# Recognition of DprA by a minibinder

The target is the bacterial DNA-processing protein DprA.

Target sequence: MSDRQWLLFLSLLPDVGRRTLRSVLERQQVRRESPAEVLRLPAEVLQSEYKLPSRAVRAIQEELSQWLEETARLEAHLTRCGVRWMSFQDAAYPVALDEMPEPPAILFLYGDHRLLSEPSFALLASHTVSKQGLQELETLAQSLMAQGFTPLVSATQPAYQRALLCAVRQNAPYLLVLDRGLLATFGTDLRREPLKQARIWQAEFEPERALALSPFRPGDGWVASNSKYRDALIAYLASAVIVVEARPDGYIVQLCRELLQHGRTVYVLTPRIETLPGNRQVLESGATPFGAKSL

Starting binder sequence: MSEIDEIYAKGDERERIFVEAYREVGAEDYVHVVLNVAEYMSLEQAREKGAKFIAKYRAAGGKGDIHDLVEDFVDELVEELAAERARR

Structure prediction before any mutation:
């Protein structure tokens, strides 16, 4: 069983989330056990030493051939589509993610993987961002892309969608960070453009120029908590985080405080700060003031 | 005041049309999906499509997954807008 097959198999097991998957892989490394050795362990050992949940243990003990067959079919399908995946143990895994409270154990990738090592930026704004805020965000995105920085974006939430559309219209590279699985986003054959505005422009996702990235199983749909996890993933991946419009006491403020505690540089737009109490909170937490026009 | 109330107060007339249409049938929590593309419509198109949404929602009679109904409606709009753009 290849390391890639094993990682995918573990990720598909019932009730195995990010913490469990990471713990299993860490324990396996310490115990120096092969996949075959792990699969032969008694249920008591799988539970006590690997902390596997009861449903995952039953899958291994009672349904192994079914789960192995499902893993093989999914692996073959993902490979045909050009989807790759990696764990936190791979050299290519972005080490900046290790500082997240709950870092991803596995990442699924579709597109130009080299973009993960390129200088990047994230433009953060609340979902109630003003039209003026979106215009300032467009100006920033255009300026930073012209300087060679790659935008971290998503297909949902107004700020991310606007930055994504800017990159698409300029034929610029972008990192598309998902709030659900790759197959749930692009369809089973990866042919569906996830950004509705891009469909109107007939300027669809191109894996030669962009990278889609998901910490979720390929078939996983959206749930509400995914949106905050996606925001954190974007922020921790970014070389530069710039706050355009934050709500006071909102998630952007909380996330920026976390980043600053790790010694990361966070920028915040100040020209309209008198009307943006959330931006003032980010500034007072130690963020660097930034003027949209100074780019 | 809700997030939707804020959008209504600060939005342009097309956005207000869709907020009103979605509220009329109790679906305002789903309005964000159509607002993403409202800027690509004329005011007349927004009025027509708001009325169409109300009719489509009522014809479903509370049957089926509300989320799927909303997404299908917006996907149809996107196809229409893409076709219009291609003809320009």
């Amino acid at each position: 069983m290849s390391d890639r097959q094993w990682l995918l198999f573990l990720s598909l097991l019932p009730d195995v989330g990010r913490r469990t998957l990471r713990s299993v892989l860490e324990r396996q490394q310490v115990r120096r056990e092969s996949p075959a050795e792990v699969l032969r362990l008694p249920a008591e050992v799988l539970q006590s030493e690997y902390k596997l949940p009861s449903r995952a243990v039953r899958a291994i003990q009672e349904e192994l051939s079914q789960w192995l067959e499902e893993t093989a079919r999914l692996e073959a399908h993902l490979t045909r589509c050009g989807v790759r995946w990696m764990s936190f143990q791979d050299a290519a895994y972005p080490v900046a993610l290790d500082e997240m409270p709950e870092p991803p154990a596995i990442l699924f990738l579709y597109g130009d993987h080299r973009l993960l090592s390129e200088p990047s930026f994230a433009l953060l704004a609340s979902h109630t961002v003003s039209k003026q805020g979106l215009q300032e965000l467009e100006t920033l995105a255009q300026s930073l892309m012209a300087q060679g920085f790659t935008p971290l974006v998503s297909a949902t939430q107004p700020a991310y969608q606007r930055a994504l559309l800017c990159a698409v219209r300029q034929n610029a590279p972008y990192l598309l960070v998902l709030d659900r699985g790759l197959l749930a986003t692009f369809g089973t054959d990866l042919r569906r453009e996830p950004l509705k505005q891009a469909r109107i422009w007939q300027a669809e996702f191109e894996p030669e120029r962009a990278l889609a990235l998901s910490p979720f199983r390929p078939g996983d749909g959206w749930v509400a908590s995914n949106s905050k996890y996606r925001d954190a993933l974007i922020a921790y991946l970014a070389s530069a985080v710039i706050v355009v419009e934050a709500r006071p006491d909102g998630y952007i403020v909380q996330l920026c405080r976390e980043l600053l505690q790790h010694g990361r540089t966070v920028y915040v737009l100040t020209p309209r700060i008198e009307t943006l109490p959330g931006n003032r909170q980010v500034l007072e937490s130690g963020a660097t003031p930034f003027g949209a026009k100074s780019l | 005041m809700s997030e939707i109330d804020e959008i209504y107060a600060k939005g342009d007339e097309r956005e207000r049309i869709f907020v009103e249409a979605y509220r009329e049938v109790g679906a305002e929590d789903y309005v964000h999906v159509v607002l993403n593309v409202a800027e690509y419509m004329s005011l007349e198109q927004a009025r027509e499509k708001g009325a169409k949404f109300i009719a489509k929602y009522r014809a479903a009679g509370g049957k089926g997954d509300i989320h799927d109904l909303v997404e299908d409606f917006v996907d149809e709009l996107v196809e229409e807008l893409a076709a219009e753009r291609a003809r320009r």

All structures here are computed, and the changes in binding inferred from them have not been tested by experiment.

## The binder helices facing DprA K196 and R199

In the binder's helix 5, V78→W is predicted to impair binding severely. The starting valine rests against target K196 and R199, and with tryptophan no reliable bound arrangement emerges. The indole ring is probably too large for this space. The starting sequence remains the working design.

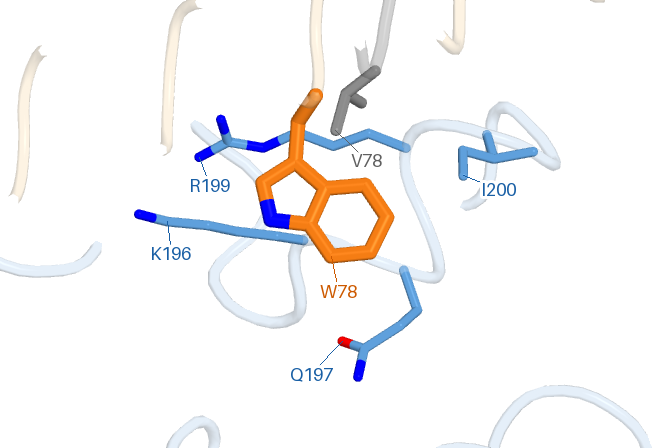
V78→W, with the old side chain in gray, the new one in orange, and target K196, Q197, R199 and I200 in blue. Each close-up shows one of several predicted models, with close polar atoms joined by dashes; the text goes by what most predictions agree on, which may be fewer bonds.

D12→W + V33→Q ranks lower than the working design and is dropped. The binder's loop residue D12 only grazes target K131, while V33 in helix 3 lies against target K196. The variant cannot be placed on DprA with confidence. A bulky ring in the loop or a polar amide in place of valine could be responsible.

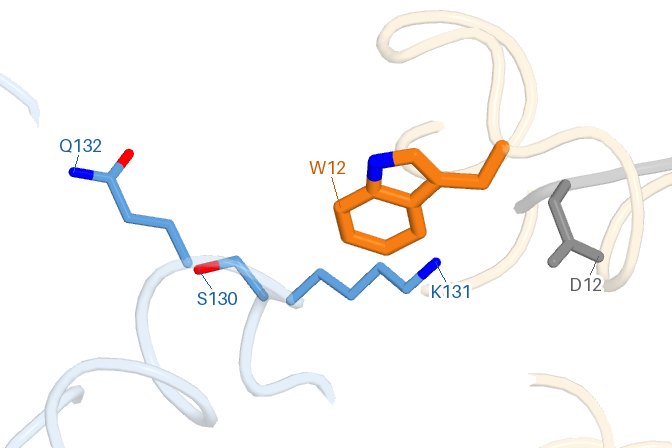
D12→W near target S130, K131 and Q132.

N36→L + D75→Y brings a large predicted loss and is also discarded. Binder N36, in helix 3, has a backbone hydrogen bond with target Q197, and D75, in helix 5, forms salt bridges with target K196 and R199. The substitutions remove an amide and a negative charge, but the resulting complex is too uncertain to show what the new side chains do, and neither can be blamed alone.

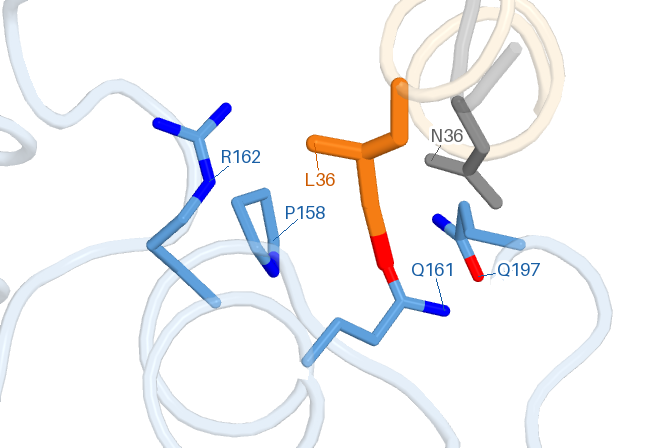
N36→L among target P158, Q161, R162 and Q197.

## Helix 1 and DprA R247

E6→S is predicted to diminish binding. The glutamate in the binder's helix 1 forms a salt bridge with target R247, whereas serine makes no lasting contact with DprA. Short and uncharged, it appears unable to replace the carboxylate as a partner for arginine.

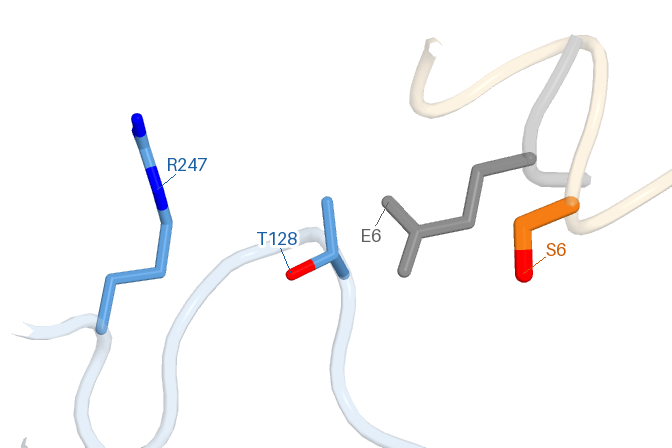
E6→S beside target T128 and R247.

At the same position, E6→K is computed to be unfavorable, and it leaves the binding geometry unresolved. Lysine has the length that serine lacks, but would bring a positive charge toward target R247. Together these variants suggest that the negative charge matters, and the working design keeps E6.

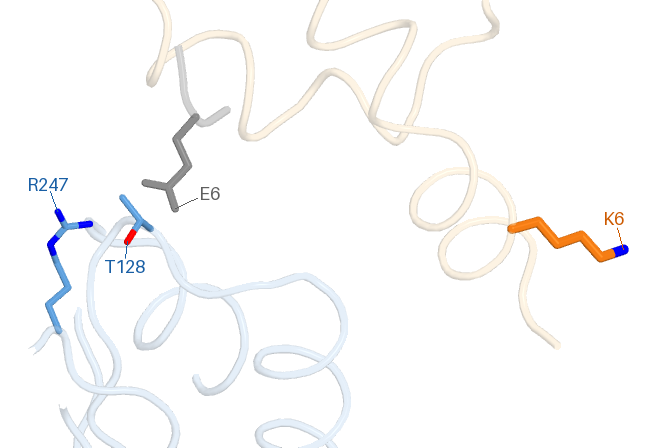
E6→K near target T128 and R247, with the variant superimposed on the working design's pose.

## The DprA surface from K196 to Q202

V37→L + A82→S leaves predicted binding essentially unchanged. In the binder's helix 3, V37 touches target I200, whereas leucine meets Q197. In helix 5, serine preserves alanine's contact with target I200 and adds a hydrogen bond to Q202. Binder E3 also gains a salt bridge to target R247, but binder N36 loses its bond to Q197 and D75 its salt bridge to K196. The gains and losses may cancel, and the pair is not adopted.

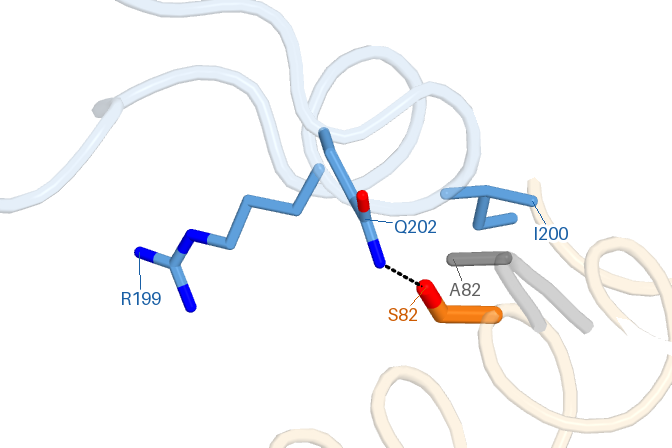
A82→S beside target R199, I200 and Q202.

I66→L + V74→I, both in helix 5, gives a predicted loss and is set aside. Binder position 66 has no persistent target partner with either side chain, and position 74 stays against target K196. Binder D12 even gains contact with target K131, so the contacts do not account for the decline.

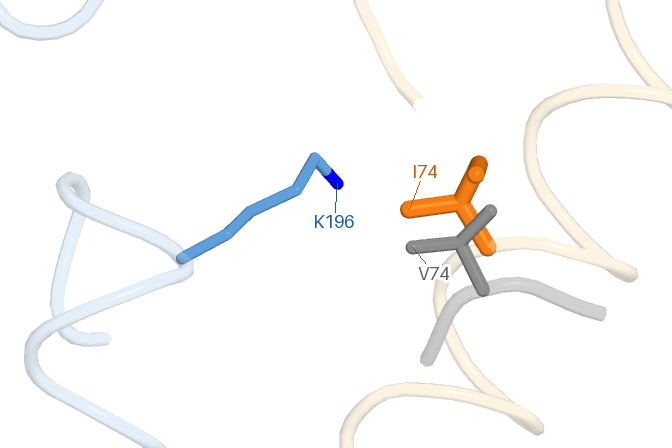
V74→I next to target K196.

Y40→F + L81→S ranks far lower than the working design, which stays as it is. From a binder loop, Y40 nestles against target Q197, I200 and W201 and hydrogen bonds to W201, while L81 in helix 5 also meets I200. The variant has no dependable docked position. Removing the tyrosine hydroxyl, trading a hydrophobic leucine for a small polar serine, or both may undermine this patch.

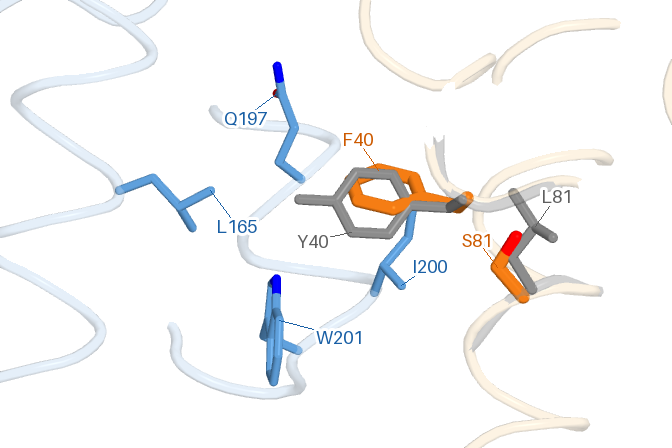
Y40→F + L81→S near target L165, Q197, I200 and W201, with the variant superimposed on the working design's pose.

R85→E is computed to be roughly neutral. The arginine in the binder's helix 5 lies along target I200 and W201. Glutamate retains only the W201 contact, and binder V37 also parts from I200. Tolerance of a charge reversal suggests that this position depends little on electrostatics. The working design retains R85.

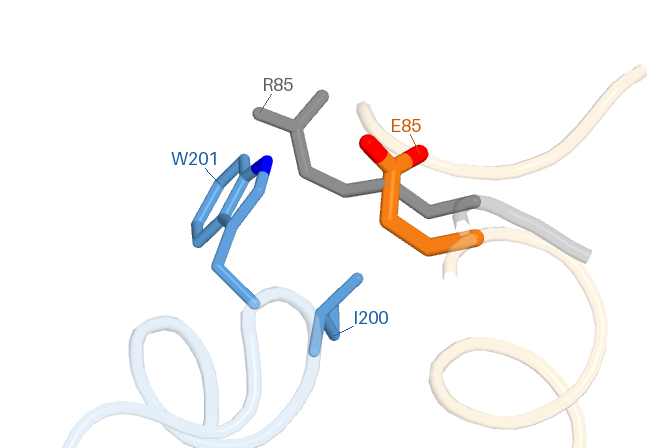
R85→E beside target I200 and W201.

D75→W is predicted to boost binding and enters the working design. The aspartate's salt bridges with target K196 and R199 give way to tryptophan packing against the same residues. Further along helix 5, binder E79 gains a salt bridge with R199, and both E79 and A82 now lie against that arginine.

Lysine and arginine carry their charges on long hydrocarbon stems, which a broad aromatic ring can cover. Tryptophan plausibly does so here while E79 takes over the charge pairing with R199. The result also cautions against attributing the loss with N36→L + D75→Y simply to removal of the aspartate.

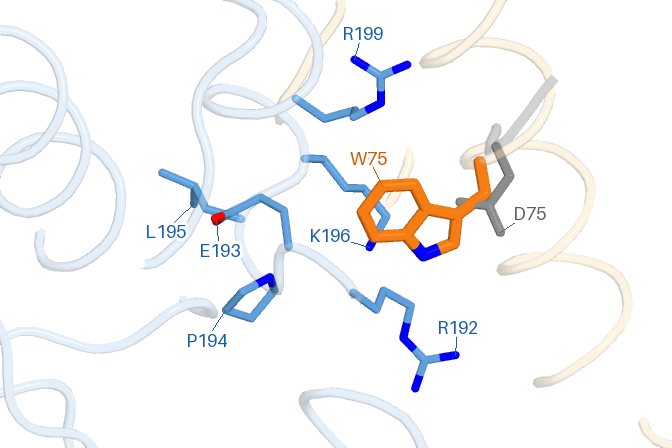
D75→W among target R192, E193, P194, L195, K196 and R199.

Against this new working design, Y40→L is predicted to diminish binding sharply. Leucine still reaches target Q197 and I200, but neither touches W201 nor hydrogen bonds to it. Elsewhere, binder E15 loses its salt bridge to target K131, and binder E79 its packing against R199. A hydrophobic side chain alone seems insufficient, although the roles of the tyrosine's ring and hydroxyl are not separated. Y40 is kept.

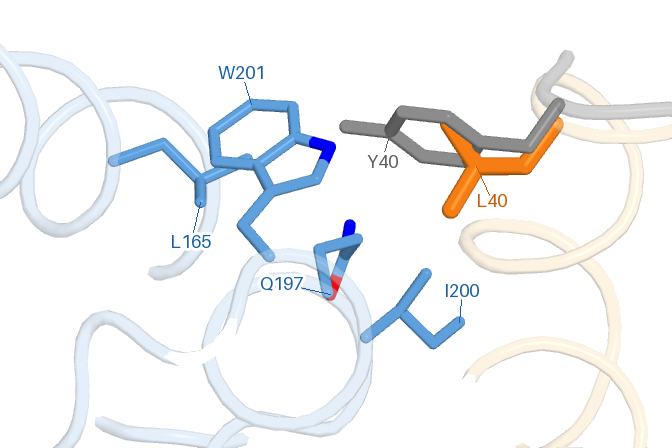
Y40→L near target L165, Q197, I200 and W201.

## The binder framework and the DprA segment from H127 to K131

A55→E + I66→P ranks higher, and both substitutions are carried forward. Neither position 55 in the binder's helix 4 nor position 66 in helix 5 makes sustained contact with DprA, before or after, so the contacts offer no explanation. Glutamate adds a charge and proline restricts the backbone, either of which might influence the binder's own fold. Their individual contributions are unknown.

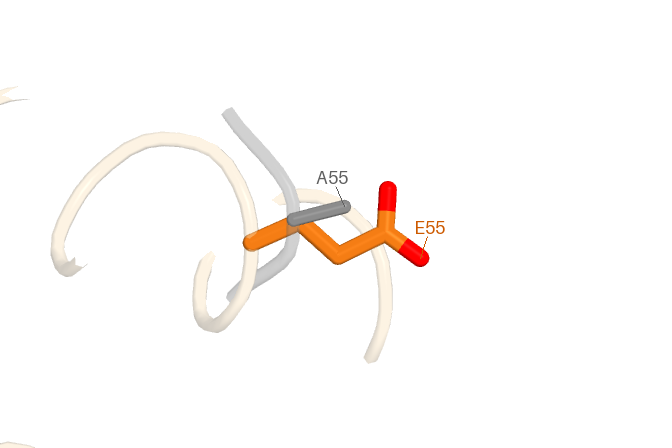
A55→E, with no target residue close enough to be drawn.

G11→A yields a predicted gain and joins the working design. This binder loop position has no stable target contact as either glycine or alanine, but contacts from neighboring helix 1 change. Binder I7 now meets target T128, and binder K10 hydrogen bonds to the T128 backbone and leans on S130. In exchange, binder E3 releases target H127, and binder N36 loses its backbone hydrogen bond with Q197. Alanine allows fewer backbone conformations than glycine, so it may steady the loop and help seat helix 1.

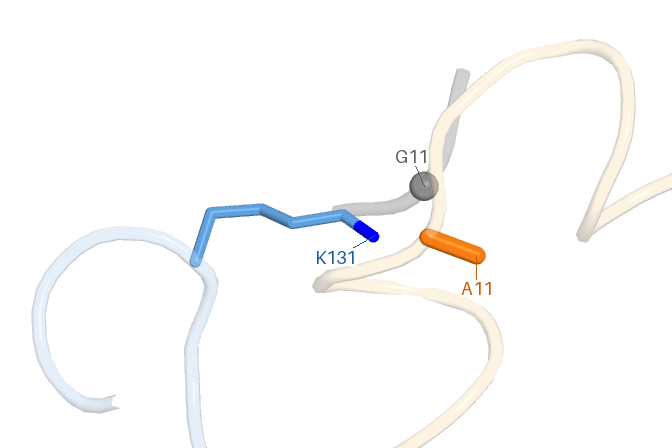
G11→A near target K131.

H32→F makes no appreciable difference to predicted binding and is not retained. In the working design, this helix 3 histidine touches target H127. Phenylalanine has no consistent target partner, while binder V37 gains contact with target K196. The histidine's contact may contribute little, or the new one may compensate for it.

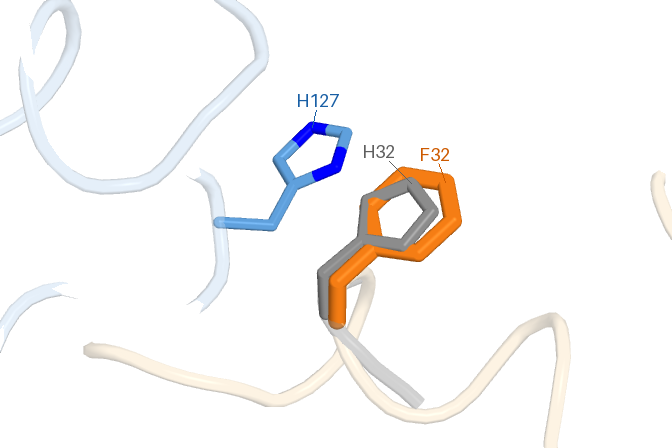
H32→F near target H127.

## The interface as a whole

The best design carries G11→A + A55→E + I66→P + D75→W. It ranks far higher than the starting sequence, and its interface is predicted with confidence.

Final binder sequence: MSEIDEIYAKADERERIFVEAYREVGAEDYVHVVLNVAEYMSLEQAREKGAKFIEKYRAAGGKGDPHDLVEDFVWELVEELAAERARR

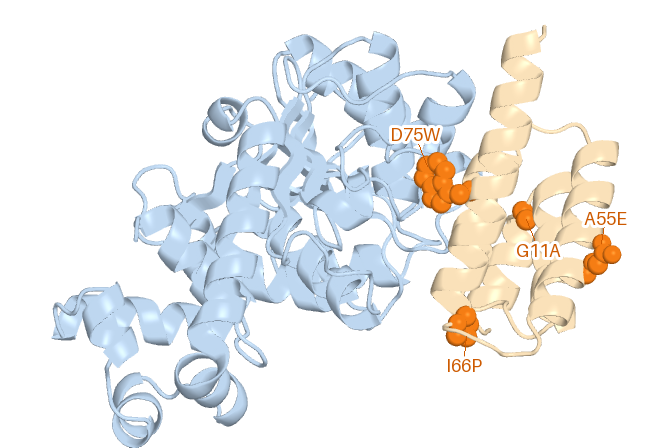
The final complex, with DprA in pale blue, the binder in pale orange, and side chains that differ from the start as orange spheres.

The predictions favor a binder that covers DprA from K196 to W201 with closely fitted side chains. On the binder, this means tyrosine at 40 to pack against and hydrogen bond with target W201, tryptophan at 75 over target K196 and R199, and compact valine at 78. Binder L81 adds hydrophobic contact with target I200, although no variant isolates its role.

Acidic binder residues complement the target's basic ones. E6 with R247 has the most direct support, while the modeled pairs of E15 with K131, E39 with R162, E71 with K196 and E79 with R199 are not probed by substitution. Away from direct contact, the predictions favor alanine at binder position 11, and glutamate at 55 together with proline at 66.

Binder positions 32 and 85 tolerate the substitutions tried, as do 37 and 82 when changed together. The predictions argue against a bulky ring at 78, a neutral or positive replacement for E6, and an aliphatic side chain in place of Y40.